Antibody Fv variants against a Staphylococcaceae DUF2129 domain-containing protein

The target, a DUF2129 domain-containing protein: MLKDRIGIYIYFKHNKFIRQLKRHGHVVYVNTNKQYMLIYIDENELDDTLKRLSNLKYVTEVLVSEYKNIKLSYPKGTV

The starting Fv, with VH and VL each numbered sequentially: VH: QVQLVQSGAEVKKPGASVKVSCKASGYTKTDRAMNWVRQAPRQGLEWMGMIDPNPGETRYAQKFKDRVTMTRDTSTSTVYMELSSLRSEDTAVYYCARLAYFKVRGEKDYWGQGTLVTVSS VL: DIVMTQTPLSLSVTPGQPASISCRSSESLEEEDYPPQLYWYLHKPGQPPQLLIYLVSNRYSGVPDRFSGSGSGTDFTLKISRVEAEDVGVYYCMQNKRSRLTFGGGTKVEIK

Structure prediction before any mutation:
Amino acid sequence: MLKDRIGIYIYFKHNKFIRQLKRHGHVVYVNTNKQYMLIYIDENELDDTLKRLSNLKYVTEVLVSEYKNIKLSYPKGTV
Amino acid sequence: QVQLVQSGAEVKKPGASVKVSCKASGYTKTDRAMNWVRQAPRQGLEWMGMIDPNPGETRYAQKFKDRVTMTRDTSTSTVYMELSSLRSEDTAVYYCARLAYFKVRGEKDYWGQGTLVTVSS
Amino acid sequence: DIVMTQTPLSLSVTPGQPASISCRSSESLEEEDYPPQLYWYLHKPGQPPQLLIYLVSNRYSGVPDRFSGSGSGTDFTLKISRVEAEDVGVYYCMQNKRSRLTFGGGTKVEIK
Repeated sequence: MLKDRIGIYIYFKHNKFIRQLKRHGHVVYVNTNKQYMLIYIDENELDDTLKRLSNLKYVTEVLVSEYKNIKLSYPKGTV
Repeated sequence: QVQLVQSGAEVKKPGASVKVSCKASGYTKTDRAMNWVRQAPRQGLEWMGMIDPNPGETRYAQKFKDRVTMTRDTSTSTVYMELSSLRSEDTAVYYCARLAYFKVRGEKDYWGQGTLVTVSS
Repeated sequence: DIVMTQTPLSLSVTPGQPASISCRSSESLEEEDYPPQLYWYLHKPGQPPQLLIYLVSNRYSGVPDRFSGSGSGTDFTLKISRVEAEDVGVYYCMQNKRSRLTFGGGTKVEIK
């Protein structure tokens, strides 16, 4: 296994920052009411990504998800 | 889990140098800058500087900038702090520390066990 | 560098009584859109420093709820609502504005 994916929850101060934040990984879900998003990144990028996100003033919290090594077929249409 | 293990106690004469090592053992999910903090007898904690593991950038406290050097050996997951031109005032316990990114939930501070350096005639 | 001044230098506290430690910075620690980078550590002899409070008021994992932090600008406070024997040690505030750390001078807490 050459490369694993890992999920990161990004909590942010305001919905206007969503567009900028999407650039950090593959977006799985955005919750505009609770002001967070879930992205997936390659696991070998984890530390650099956490460093960058932690330095952004509009990021309030980051949570590393337990979801790894998922071959993602996204569910059709509901949330 | 992650431990920071420092080299053993040292006794040095004034004018010499000391090099303290700090090795990360166990698995870690993230890398952080490695900070060095010391405490002299009957004194408070004092930050000496840090080395960012990527790209190896250093930042030194003004008090130490002319005498301290911090380096990293990536192959052994070890950082070093070298303090030159030692004086008796440099007698202290020296700690390495990897501080949490506080926005990242579940992050932990990791501190080494401390290294006593004694500078005496 | 930012100078951190703690008061008092020491406290001798009857078990079960409250304690309050003040920390003042030489310049404002206010951040735009983020809490001040102000931290509290407890240092016991023979052990590395232990983080208690991060970002002014947030308790670190495993820290009892009798510890609380508050403050803004240049003035910050650590309170212990009921001092216990295990709380003995030297308390330090620390700031990390601009990635250059400085510690306060320390406050020794002892049990009477």

Every structure and binding outcome below was computed from a model of the complex, and none was measured.

Mutant 1. The VH Lys103 to Val variant was predicted to associate less readily than the starting design, which remained the template. In CDR-H3, the lysine had hydrogen-bonded to the backbone of target Leu56 and Val59, while its own backbone paired with target Val62. Valine has neither the reach nor the amino group for those side-chain bonds, which may be why this mutant could not be placed reliably on the target.

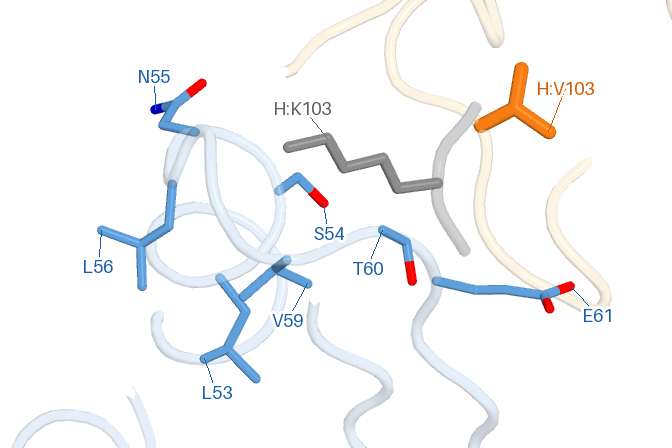
VH Lys103 to Val near target Ser54, Leu56 and Val59, with the old side chain in gray, the new one in orange and target residues in blue. Dashes in these pictures mark polar contacts in a single prediction; the description keeps to bonds found in a majority of the models.

Mutant 2. With VL Asp33 to Tyr included, the binder was expected to underperform the template. This CDR-L1 aspartate had only grazed target Lys57, yet the mutant had no dependable binding geometry. Losing a negative charge near the lysine or adding a bulky ring may have mattered, but so faint a contact did not settle the cause.

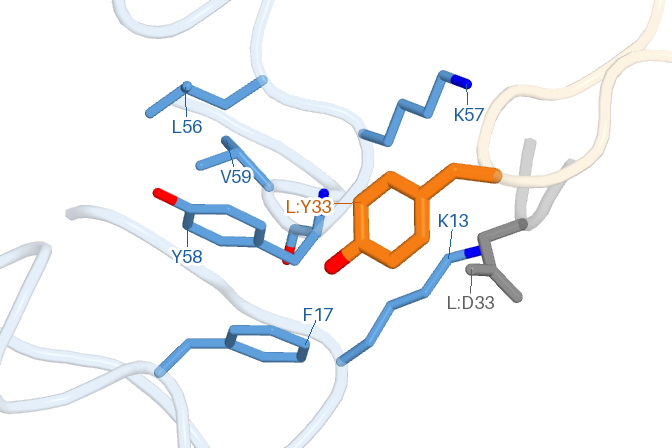
VL Asp33 to Tyr, shown with target Leu56, Lys57 and Tyr58.

Mutant 3. When VH Asp31 to Val was introduced, the predicted verdict for binding was a large improvement, and the mutant became the template. Both residues at this CDR-H1 position only brushed target Asp47. Elsewhere, VH Thr30 gained packing against target Leu46 and VH Pro53 against target Asp47, although VH Asp52 also came close to that like charge. Removing a carboxylate probably eased the approach to this acidic stretch of helix.

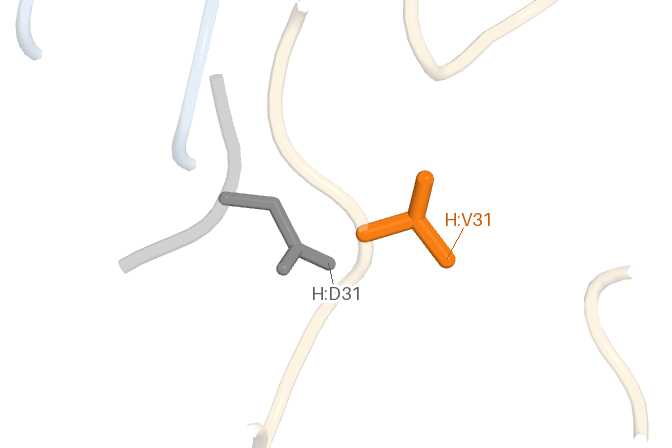
VH Asp31 to Val, with no target residue near enough to be drawn.

Mutant 4. The variant combining VH Lys29 to Ile, VH Arg32 to Tyr and VL Tyr34 to Gly was predicted to associate far less readily than the template. VH Lys29 had rested against target Lys68, VH Arg32 had formed a salt bridge with target Asp47, and VL Tyr34 had covered target Asn55 and Leu56. No convincing complex emerged with all three replaced, and their shares of the loss could not be separated.

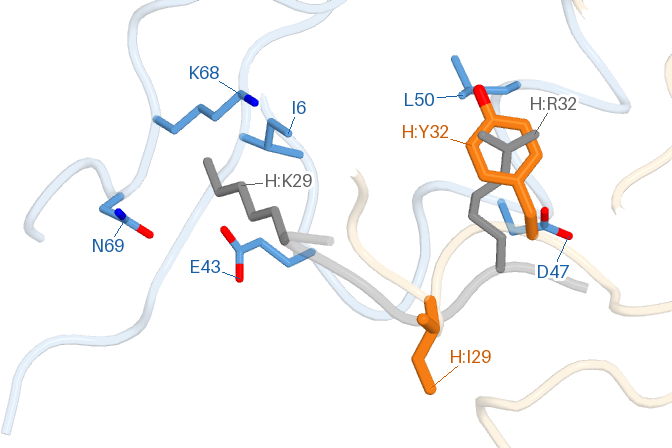
VH Arg32 to Tyr and VH Lys29 to Ile, shown with target Asp47, Leu50 and Lys68.

Mutant 5. With VH Thr28 to Trp, VH Phe102 to Pro and VL Tyr39 to Asn included, the binder was expected to outbind the template, and all three were carried forward. VH 28 and VL 39 had no consistent target contact before or after, and VH 102 stayed at the fringe of target Ser54. VH Arg32 gained packing against target Leu46 and VH Pro55 against target Asn44, while VH Pro53 lost its contact with target Asp47. The benefit may have been indirect, through loop shape, but no single mutation could be credited.

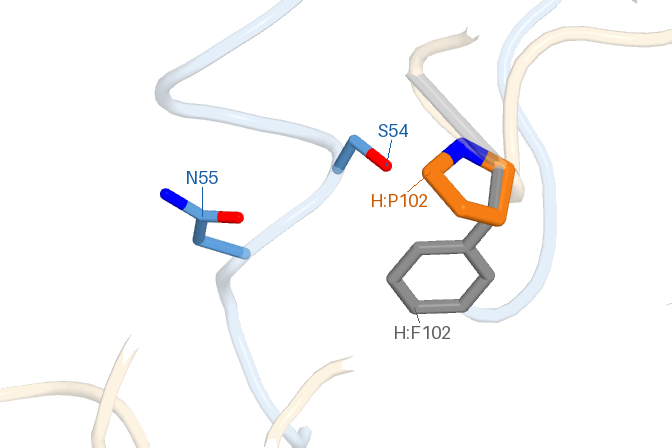
VH Phe102 to Pro beside target Ser54 and Asn55.

Mutant 6. When VH Arg32 to Thr was introduced, the computed verdict was severely impaired binding relative to the template. The arginine had lain against target Leu46 and Leu50 while forming its salt bridge with target Asp47. Threonine merely packed against that aspartate. A short, neutral side chain apparently could replace neither the charge pairing nor the reach to the leucines.

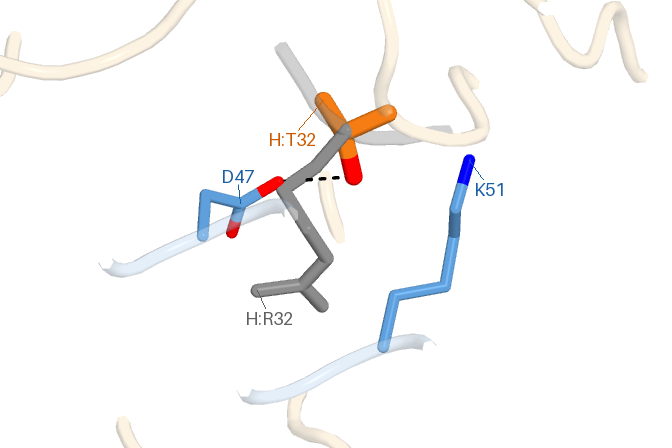
VH Arg32 to Thr, shown with target Asp47 and Lys51.

Mutant 7. The VH Asn54 to Asp variant was predicted to associate less readily than the template. This CDR-H2 asparagine and its neighbour VH Pro55 had both touched target Asn44, and both contacts disappeared. The aspartate gained a hydrogen bond from its backbone to target Lys51, but its carboxylate sat near target Asp48. Repulsion and lost packing probably outweighed the new bond.

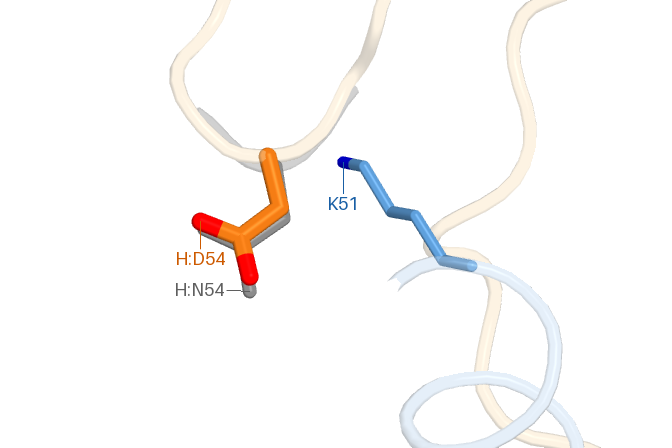
VH Asn54 to Asp, shown with target Lys51.

Mutant 8. With VH Tyr101 to Arg included, the binder was expected to fall far short of the template. This CDR-H3 tyrosine had hydrogen-bonded to target Asp47 and lain across target Asp47, Leu50 and Lys51. Arginine made a salt bridge with the aspartate and still touched the leucine, but the binder shifted. VH Arg32 left both target leucines, and VH Ala33 lost its backbone bond to target Asp47. The extra charge pair seemed a poor exchange for the fit of the ring.

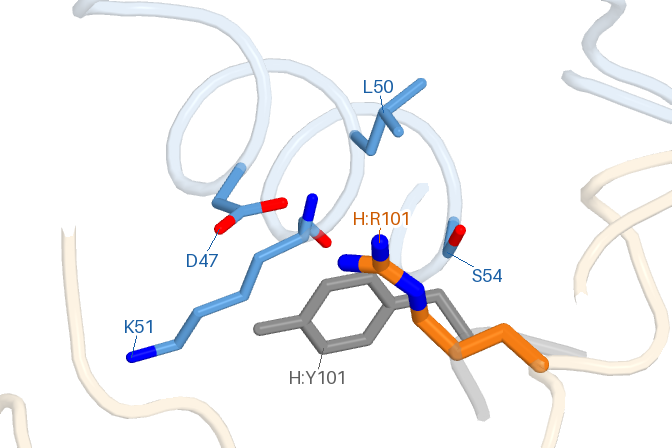
VH Tyr101 to Arg among target Asp47, Leu50, Lys51 and Ser54.

Mutant 9. When VH Arg32 to Tyr was introduced alone, the prediction was much poorer binding than the template's. Tyrosine preserved the packing against target Leu46 and Leu50 but could not form the salt bridge with target Asp47, and some peripheral contacts also changed. Taken with the threonine mutant, this suggested that covering the leucines was insufficient without the positive charge.

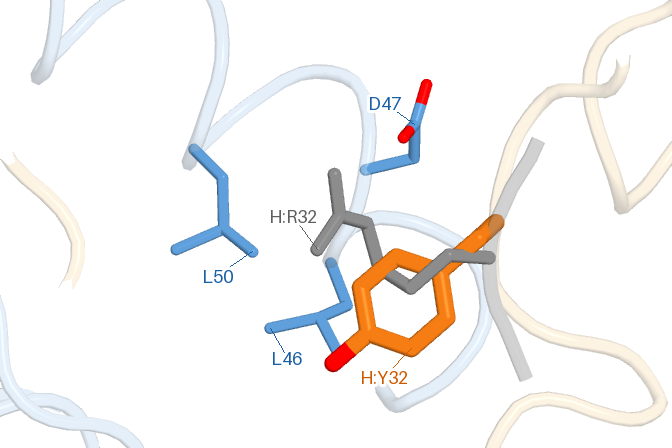
VH Arg32 to Tyr beside target Leu46, Asp47 and Leu50.

Mutant 10. The VH Tyr101 to Leu variant was predicted to associate far less readily than the template. Leucine kept the contact with target Leu50 but gave up the hydrogen bond to target Asp47 and the packing against target Asp47 and Lys51. Hydrophobicity alone appeared inadequate where tyrosine had offered both a broad ring and a polar tip.

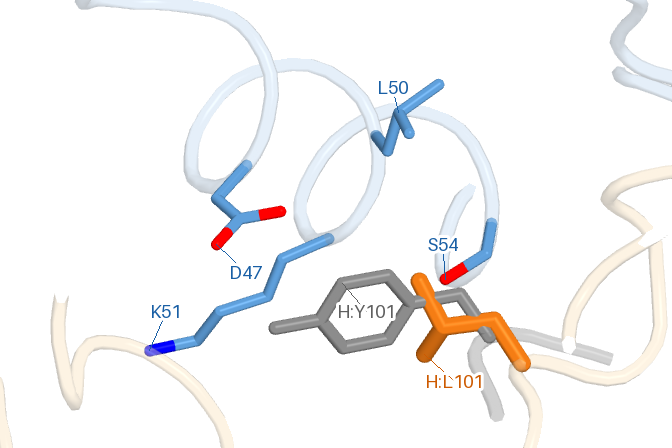
VH Tyr101 to Leu among target Asp47, Leu50, Lys51 and Ser54.

Mutant 11. With VH Arg105 to Glu included, the binder was expected to underperform the template by a wide margin. The arginine had secured CDR-H3 to a target strand through a salt bridge with Glu61, packing against Glu61 and Leu63, and backbone pairing with Val62. The mutant docked differently, leaving the glutamate in marginal contact with target Asp47. Repulsion from target Glu61 plausibly disfavoured the original arrangement.

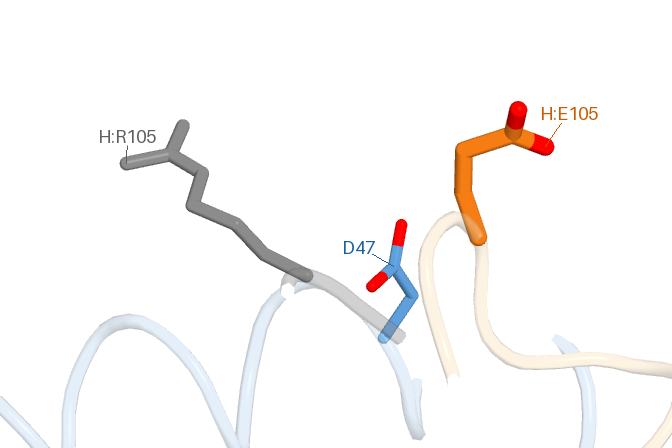
VH Arg105 to Glu, shown with target Asp47.

Mutant 12. When VH Lys103 to Glu was introduced, the modelled verdict was a large loss of binding against the template. The lysine had engaged target Ser54 and donated hydrogen bonds to the backbone of target Leu56 and Val59, whereas the mutant found no trustworthy placement. Backbone carbonyls suit an ammonium group, and neither glutamate nor the earlier valine offers a side-chain donor, a likely reason for both results.

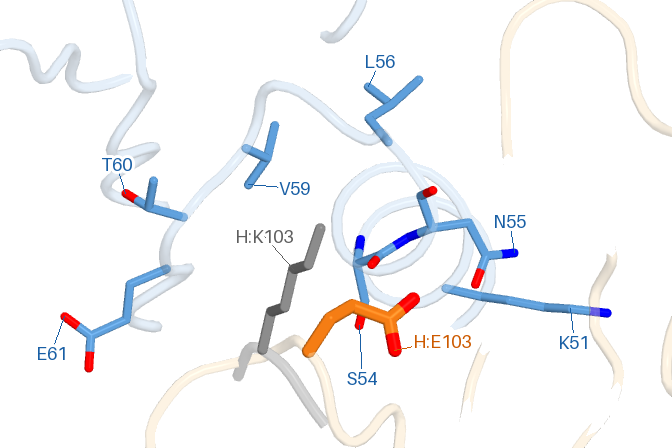
VH Lys103 to Glu near target Ser54, Leu56 and Val59.

Mutant 13. The variant carrying VH Asp52 to Phe, VH Tyr101 to Leu and VL Leu55 to Asp was predicted to associate far less readily than the template. VH Phe52 replaced a like-charge approach to target Asp47 with packing. However, VH Leu101 lacked the tyrosine's hydrogen bond to that residue, and VL Asp55 lost the leucine's contact with target Asn55. The VH 101 mutation had been very costly alone and could have explained the result, leaving the other two effects unresolved.

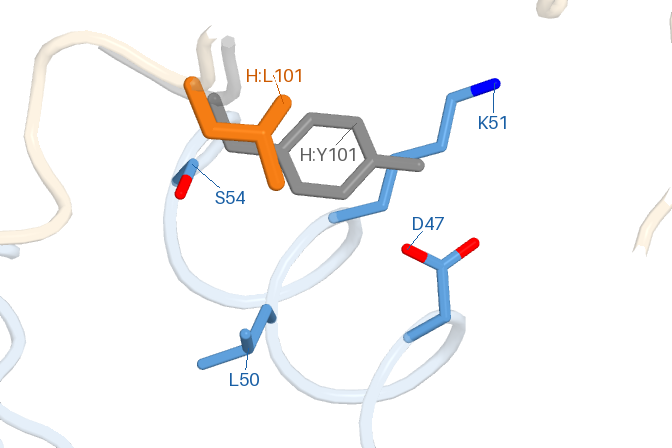
VH Tyr101 to Leu in the triple mutant, shown with target Asp47, Leu50, Lys51 and Ser54.

Mutant 14. With VL Pro35 to Asp included, the binder was expected to outbind the template, which it then replaced. Aspartate retained the packing against target Lys57 and added a main-chain hydrogen bond with target Asn55. Nearby, VL Asp33 gained backbone pairing with target Lys57 and packing against target Tyr58, though VL Ser99 lost a hydrogen bond to target Lys51. Replacing proline frees a backbone NH and relaxes the chain, which may have let CDR-L1 align with the target.

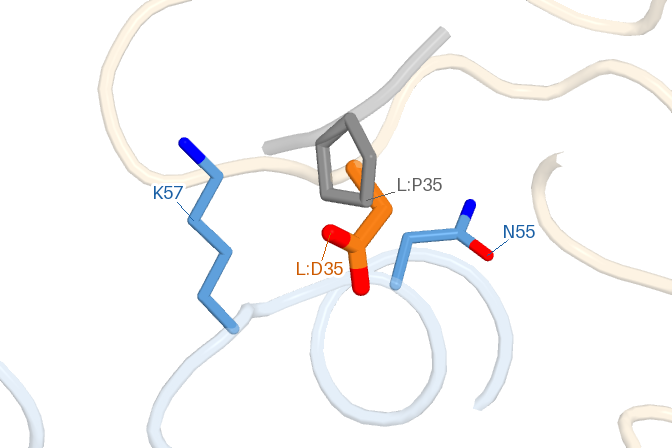
VL Pro35 to Asp beside target Asn55 and Lys57.

Mutant 15. When VH Ala33 to Ser was introduced, the predicted verdict for binding was essentially no change, so the template kept alanine. Serine preserved the backbone bond to target Asp47 and traded packing for a side-chain hydrogen bond to it. Target Lys51 meanwhile lost a bond with VL Asn96 and gained one with VL Gln37. These exchanges seemed roughly to cancel.

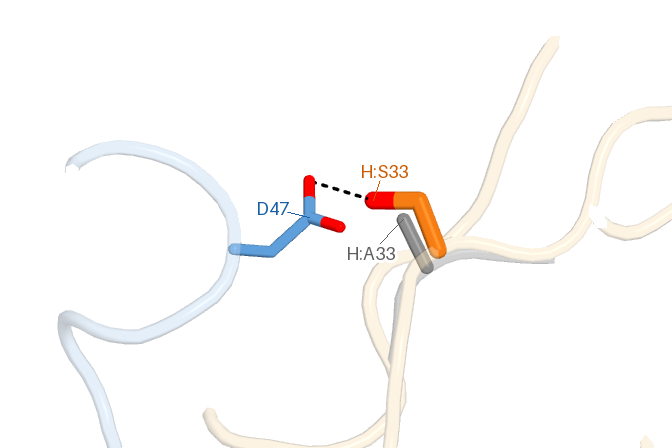
VH Ala33 to Ser beside target Asp47.

Mutant 16. The variant with VH Trp28 to Asn, VH Tyr101 to Pro and VL Gln37 to Lys was predicted to associate far less readily than the template. VH 28 still made no lasting contact. Of the tyrosine's partners, VH Pro101 retained only target Leu50, while VL Lys37 touched target Asn55 without the glutamine's hydrogen bond. Earlier single mutants made the lost tyrosine a plausible cause, although it was not isolated here.

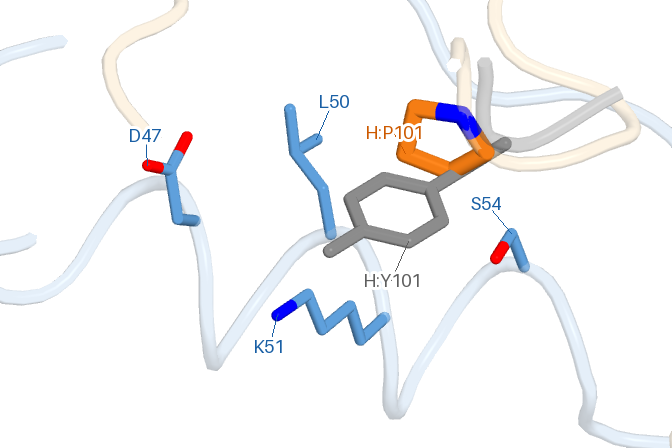
VH Tyr101 to Pro among target Asp47, Leu50, Lys51 and Ser54.

The best design overall was mutant 14, which had a confidently modelled interface and was predicted to bind far better than the start. It carried VH Thr28 to Trp, VH Asp31 to Val, VH Phe102 to Pro, VL Pro35 to Asp and VL Tyr39 to Asn.

Its sequence: VH: QVQLVQSGAEVKKPGASVKVSCKASGYWKTVRAMNWVRQAPRQGLEWMGMIDPNPGETRYAQKFKDRVTMTRDTSTSTVYMELSSLRSEDTAVYYCARLAYPKVRGEKDYWGQGTLVTVSS VL: DIVMTQTPLSLSVTPGQPASISCRSSESLEEEDYDPQLNWYLHKPGQPPQLLIYLVSNRYSGVPDRFSGSGSGTDFTLKISRVEAEDVGVYYCMQNKRSRLTFGGGTKVEIK

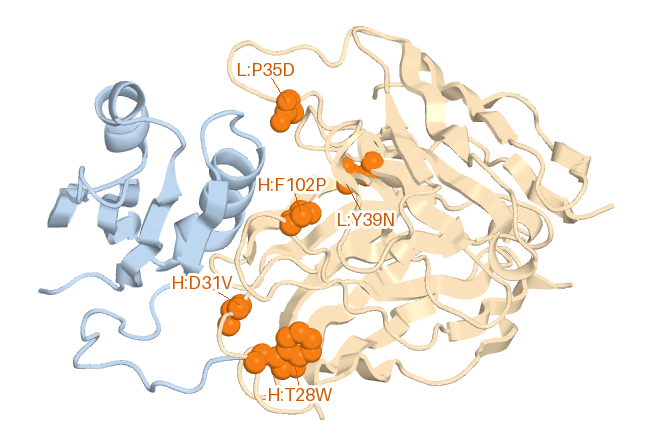
The whole final complex, with the target in pale blue, the binder in pale orange and the side chains that differ from the start as orange spheres.

The predictions favoured a binder that held both the target helix around Asp47 and the strand around Val62. On the helix, VH 32 called for arginine, long enough to reach the target leucines and charged to pair with target Asp47. VH 101 called for tyrosine, with a ring across target Leu50 and Lys51 and a hydroxyl for target Asp47. Toward the strand, the models preferred lysine at VH 103 as a donor to the target backbone and arginine at VH 105 opposite target Glu61. Between them, VH Val104 supplied hydrophobic contact with target Leu50 and Val62, though it was never varied.

Around that core, the predictions favoured valine over aspartate at VH 31, and aspartate over proline at VL 35, where CDR-L1 paired with the backbone of target Asn55 and Lys57. VH Trp28, VH Pro102 and VL Asn39 were supported only as a group, and VH 33 accepted alanine or serine. The changes to avoid for predicted binding were acidic residues at VH 31, 54, 103 or 105, tyrosine at VL 33, and replacements that kept only part of the chemistry of VH Arg32 or VH Tyr101.